Target, aspartate 1-decarboxylase: MMRTMLKSKIHGATVTECNLHYNGSITIDEMLLKASDILPFEKVHVVNLNNGARMETYVIEGKKNSGVIGMNGGMARWGYVGDKVLIISYAQIEEEKLKSYQPKVILVDEKNKLIDKWSR

Starting minibinder, 63 residues: DPVLARIDASDFEPERRRRLRAGYEALRARADGPGARRESERFASDSLDYMERTGEPADRRRR

Computed backbone of the complex, before any changes:
Amino acid sequence: MMRTMLKSKIHGATVTECNLHYNGSITIDEMLLKASDILPFEKVHVVNLNNGARMETYVIEGKKNSGVIGMNGGMARWGYVGDKVLIISYAQIEEEKLKSYQPKVILVDEKNKLIDKWSR
Amino acid sequence: DPVLARIDASDFEPERRRRLRAGYEALRARADGPGARRESERFASDSLDYMERTGEPADRRRR
């Protein structure tokens, strides 16, 4: 039996770009993707903490260490630069493997840099 | 596969290429039928265009 479990979460990221003319997607700094175990093109859910919107879209990998969080295409209609978002990914996990399962959750500061002590 | 070939031939760092390849293979594997497969290829190609356009070339020097 498979269960849908939290796989990855980037908590408290700040939107840095909105670009209406590009395909619906979210651009995320490569370092944040690596730290949270999210691949380019992976499907993610985005929750906008400022307005309560919940969307799903695909990830584009942004420039390493840029702090970029870009809401592109239709995503750009659901937020503004400066808004706080949660970026969440789920996985299907076999029940028998849940005992060893651990999601990757990261916290970021206002510049979208990893916060050192959250990963303890 | 033209997207995989493009990733492999890119100037991206090796680990970035590996992650791009893994992500695209997963995206393609979920495509159900020829139409969905073409859409996945188009999305990946457009995304790679964006990444190349917005990235700075490594080791580029100013005049």

The site combines a hydrophobic patch, made of target L39, P40, F41, Y58 and I60, with a charged rim that includes E17, E30, K34, E61, K63 and K64. Binder helix 2 runs from the charges around target E30 and E61 toward F41, while helix 3 lies across target F41, I60 and Y22. All structures and outcomes described here come from a model's predictions, and none has been measured.

The first mutant, S47T+T54R+E56W, is more likely to bind than the start, by the model. In helix 3, T47 keeps serine's contacts with target Y22, F41 and I60, and R54 forms a salt bridge with target E17 where threonine had no lasting partner. In the following loop, W56 trades a salt bridge with target K63 for packing against T27, G62 and K63. The new charge pair and broad ring may both help, but their effects are not separated. All three replacements carry forward.

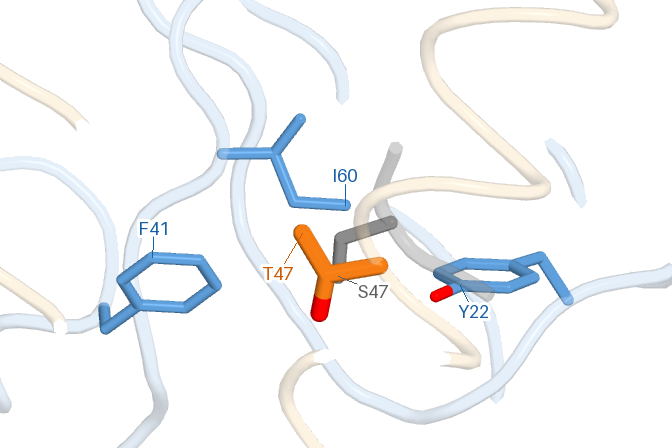
Binder S47T beside target Y22, F41 and I60, with the old side chain gray, the new one orange and target residues blue. Only one of the repeated predictions is pictured each time, with dashes for its possible hydrogen bonds; the text counts only contacts that most of the models share.

R16E+L27A+M51V is far less likely to bind than the best design so far, and the model cannot place it reliably. Binder R16, in helix 2, pairs with target E30 and E61, so a glutamate there would probably be repelled. The other replacements shorten M51, which rests on target I60 and E61, and L27, which only grazes target F41. Any of them could contribute, and none is kept.

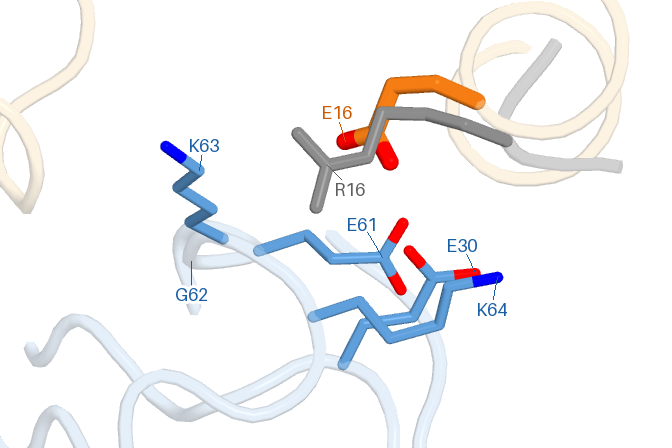
Binder R16E with target E30, E61 and G62.

With R16I+W56Y, predicted binding becomes less likely, and the pair is set aside. I16 only brushes target E30 and E61, losing arginine's salt bridges and its hydrogen bond to the target G62 backbone. Y56 lies against target E61 and G62, whereas tryptophan covered T27, G62 and K63. The missing positive charge is a plausible cause, though the smaller ring may share the blame.

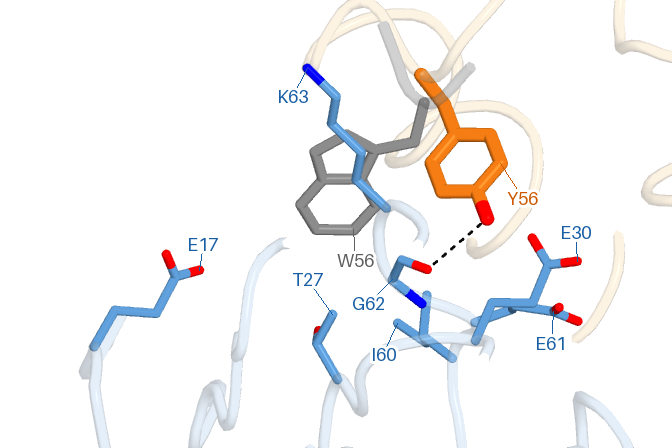
Binder W56Y with target T27, E61, G62 and K63.

The model rates A22L+G23F, both in helix 2, much less likely to bind. Binder A22 sits on target L39, and G23 lies just within reach of target L39, P40 and F41. The mutant has no dependable bound structure, but the earlier contacts suggest that the helix passes too close to the target to accept this much bulk. Both replacements are dropped.

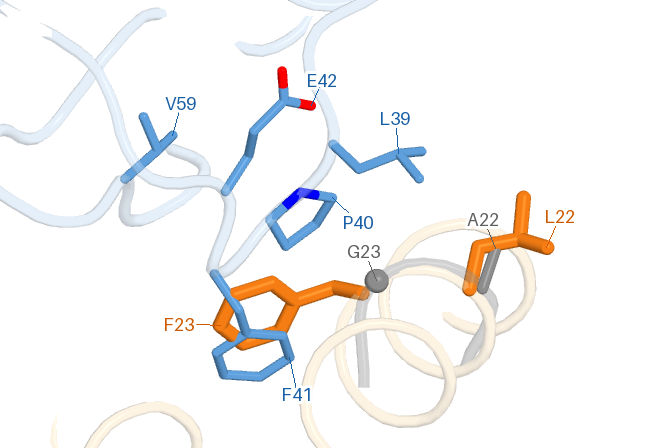
Binder A22L+G23F laid onto the earlier design's pose, near target L39, P40 and F41.

M51R alone sharply lowers the modelled likelihood of binding. This helix 3 methionine leans on target I60 and E61. Arginine might seem a natural partner for that glutamate, yet no convincing complex emerges. Perhaps its charged end is costly to bury beside the hydrophobic target I60. Methionine stays.

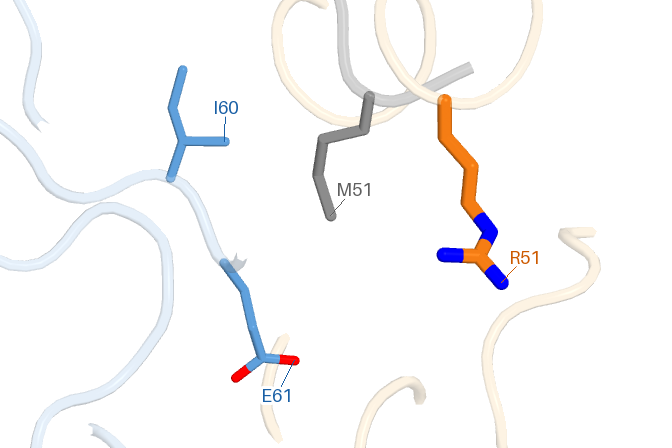
Binder M51R laid onto the earlier design's pose, next to target I60 and E61.

R19I+A44I+W56Y comes out far less likely to bind, with no settled position in the model, and is discarded. Binder R19, in helix 2, lies against target L33, K34 and P40, donates a hydrogen bond to the I38 backbone and pairs with E61. Isoleucine can supply neither polar interaction. A44I also adds bulk where helix 3 meets target F41, and W56Y shrinks the loop's ring, so the loss cannot be assigned to one position.

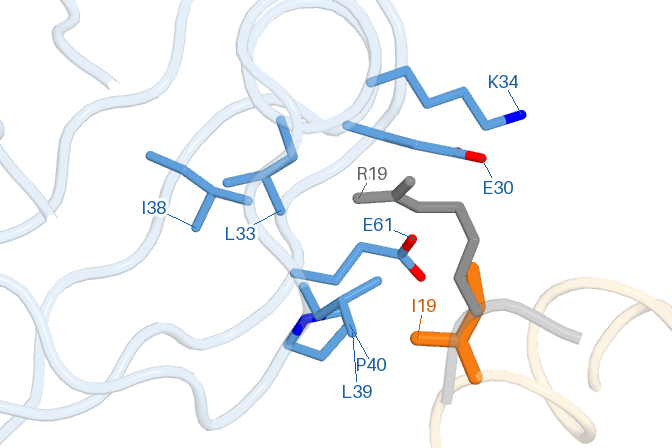
Binder R19I among target L33, K34, I38, P40 and E61.

A22M leaves the predicted chance of binding about where it was. Methionine rests on target L39 just as alanine does, and its extra length finds no new partner. Binder position 22 can therefore hold a larger side chain, which points suspicion at G23F in the earlier pair. The best design so far keeps A22.

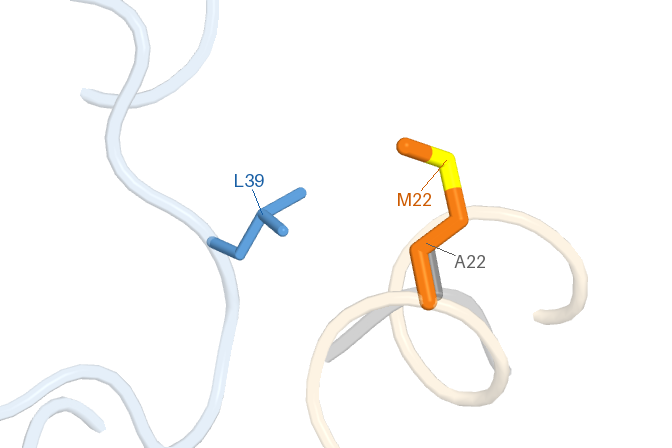
Binder A22M beside target L39.

Y50I, in helix 3, makes binding less likely, by the model. Isoleucine still touches target Y22 and I60 but cannot make tyrosine's hydrogen bond to target N19. Binder D46 and T47 also lose their backbone hydrogen bonds with target Y22, although D46 gains a hydrogen bond to target N23. The long, polar-tipped ring may help seat this stretch of helix, and it is retained.

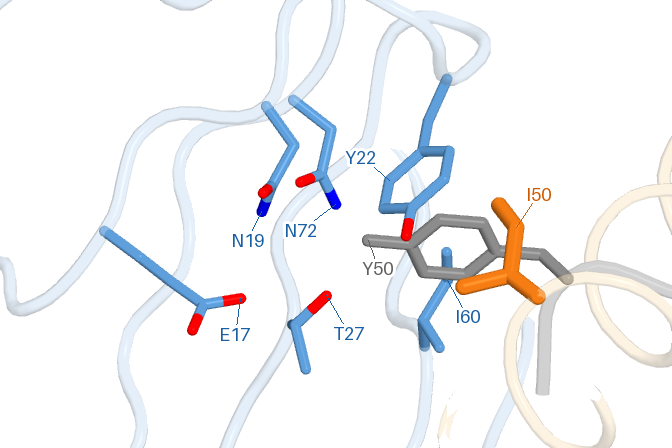
Binder Y50I with target N19, Y22 and I60.

For R19Y, the model finds binding much less likely and offers no trustworthy complex. This time the replacement of R19 stands alone. Tyrosine has ample surface for packing, but it has no charge for target E61 and probably cannot reproduce arginine's reach to the target I38 backbone. Together with the mutant containing R19I, this suggests that the spot needs a long, flexible, positive side chain. R19 stays.

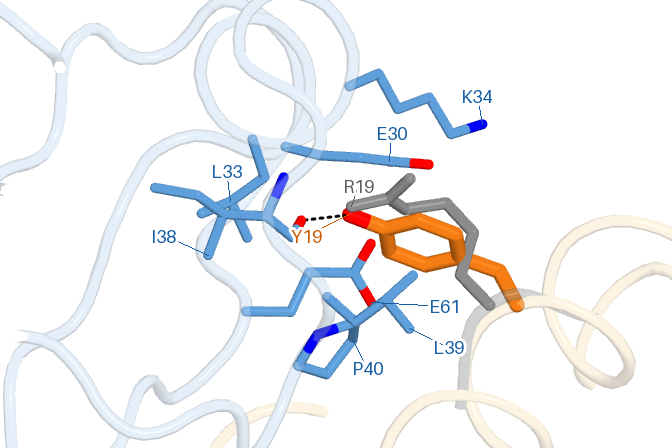
Binder R19Y among target K34, I38, P40 and E61.

F43I is more likely to bind, by the model, and becomes the best design so far. Phenylalanine at this helix 3 position contacts target F41 and Y58, while isoleucine keeps only Y58. Elsewhere, binder L27 settles onto target F41 and D46 hydrogen-bonds to target N23, while R19 leaves target L33. The smaller side chain may let its neighbours fit more closely around the aromatic patch.

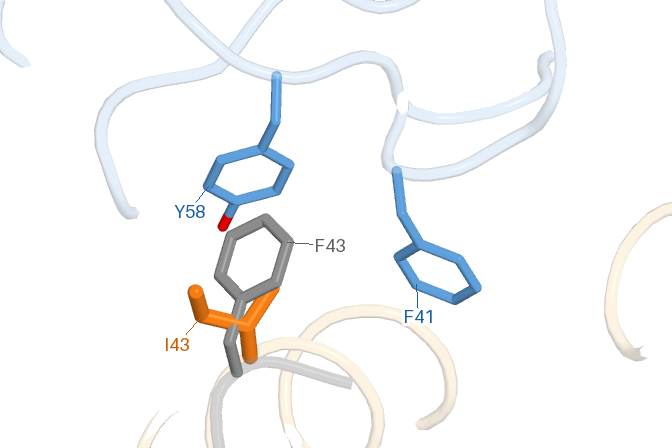
Binder F43I beside target F41 and Y58.

Y50F+R54H lowers the predicted likelihood of binding and is not adopted. F50 preserves the packing on target Y22 and I60 and adds N72. H54 gives up the salt bridge to target E17 and merely skims N19. Binder Y50 has no steady hydrogen bond in the best design so far, so the lost charge pair is the more evident explanation, although a role for the hydroxyl is not excluded.

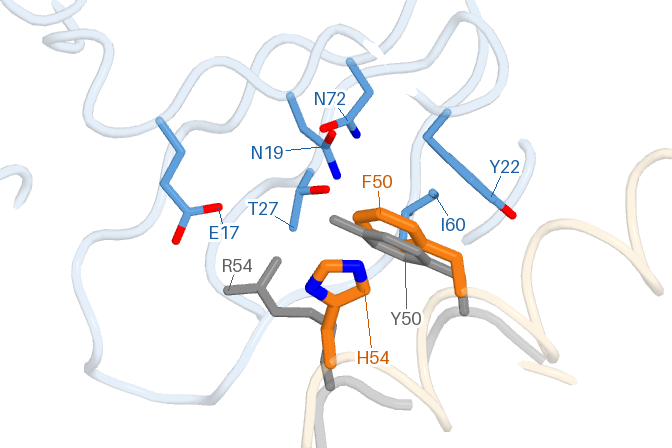
Binder Y50F+R54H with target E17, N19, Y22, I60 and N72.

The model judges R16K+P57Q more likely to bind, and both replacements carry forward. K16 makes the same salt bridges to target E30 and E61 as arginine, and the same hydrogen bond to the G62 backbone. Binder loop position 57 has no lasting target contact as either proline or glutamine. The contacts do not explain the gain, but they show that lysine can serve this acidic spot.

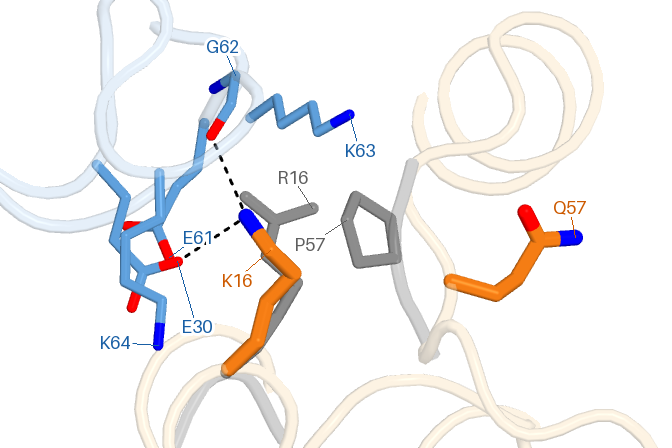
Binder R16K+P57Q with target E30, E61, G62 and K63.

L20F+S40V raises the modelled chance of binding and gives a new best design so far. In helix 2, leucine touched target P40 and F41, whereas F20 engages only F41, possibly through favorable ring-to-ring packing. Binder position 40, in helix 3, has no steady target contact before or after, so any effect of valine is probably indirect. Binder I43 now reaches target F41 and Y50 hydrogen-bonds to target T27, while binder A44, D46 and M51 lose contact with target F41, N23 and I60, respectively. Neither replacement can take sole credit.

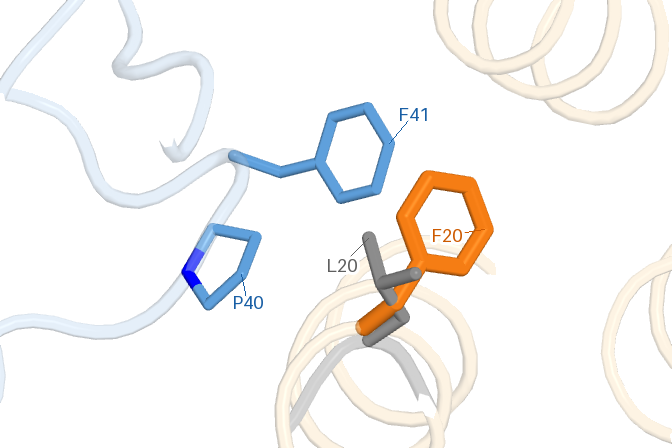
Binder L20F beside target P40 and F41.

F20A+Y24I is far less likely to bind, and the model finds no reliable way to dock it. Both original helix 2 rings lie against target F41. Cutting one back to a methyl group and exchanging the other for a branched aliphatic chain presumably strips away much of the cover over that residue. F20 and Y24 remain.

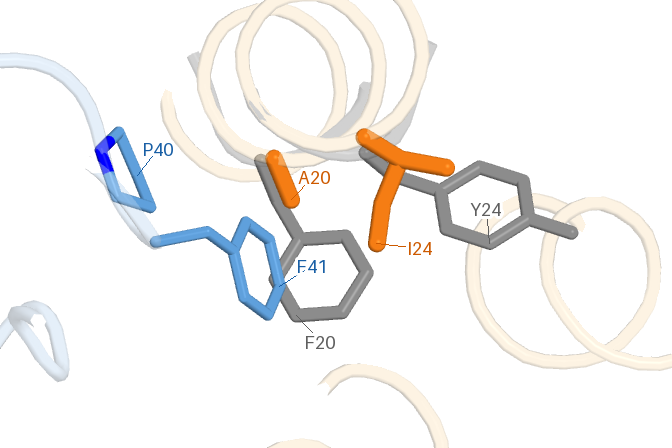
Binder F20A+Y24I with target P40 and F41.

G23F, now on its own, makes predicted binding much less likely and is rejected. Glycine only just meets target L39, P40 and F41, which could look like a gap waiting to be filled. With phenylalanine, however, no credible complex forms, so the space is probably too tight for a ring. This replacement would be enough to account for the A22L+G23F result.

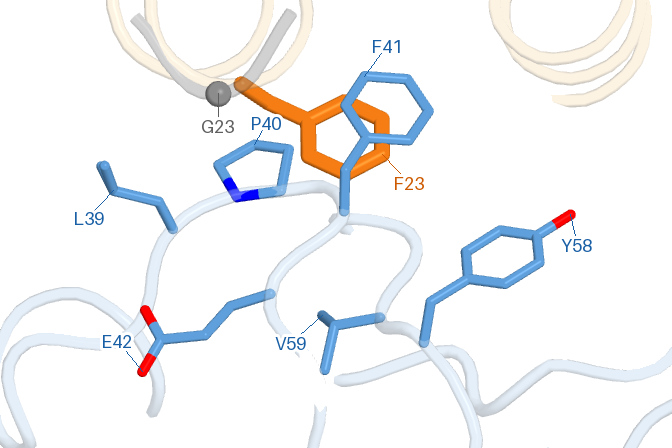
Binder G23F laid onto the earlier design's pose, near target L39, P40, F41 and Y58.

L27R+R54K is less likely to bind, by the model, and neither replacement is kept. R27 exchanges leucine's packing on target F41 for a hydrogen bond to its backbone. K54 keeps a positive charge but loses the salt bridge to target E17, perhaps because lysine is shorter. Among other shifts, binder E15 parts from target K34 and binder A22 from target L39. Either replacement could be responsible.

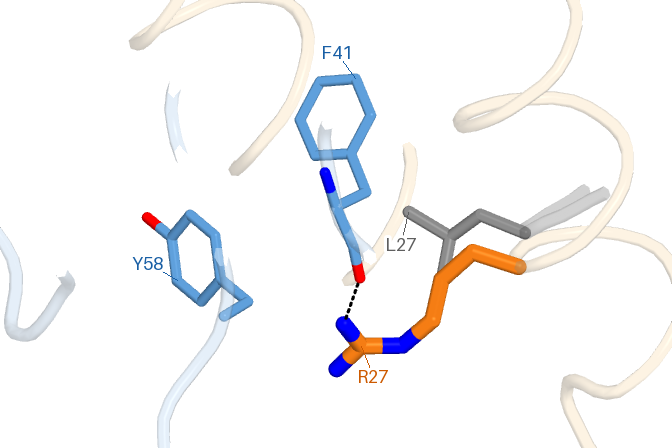
Binder L27R beside target F41 and Y58.

The best design overall carries R16K+L20F+S40V+F43I+S47T+T54R+E56W+P57Q. By the model, it is far more likely to bind than the start, and its interface is predicted with confidence.

Final sequence: DPVLARIDASDFEPEKRRRFRAGYEALRARADGPGARREVERIASDTLDYMERRGWQADRRRR

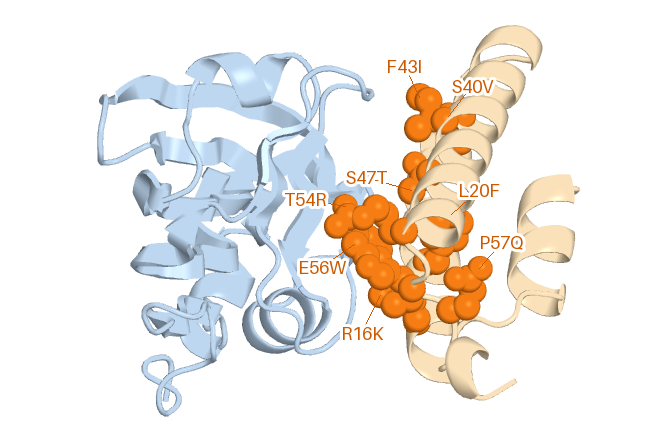
The whole final complex, with the target pale blue, the binder pale orange and side chains that differ from the start as orange spheres.

The predictions favor a binder that surrounds target F41 with hydrophobic side chains of well-matched size: rings at binder positions 20 and 24, leucine at 27 and isoleucine at 43, with threonine at 47 spanning target F41 and I60. Beside this core, they favor tyrosine at binder position 50, over target Y22 and I60, and tryptophan at 56, against target T27, G62 and K63. Several of these residues were only changed alongside others, so their individual worth is less certain.

At the rim, the model prefers positive charges facing the target's glutamates: lysine or arginine at binder position 16 for target E30 and E61, arginine at 19 for target E61 and the I38 backbone, and arginine at 54 for target E17. Binder E13 and E15, never varied, pair with target K64 and K34. Binder position 22 tolerates methionine without benefit. The predictions argue against a bulky ring at binder G23, arginine in place of M51, isoleucine in place of Y50, removing the rings at 20 and 24 together, and giving up the positive charge at 16 or 19.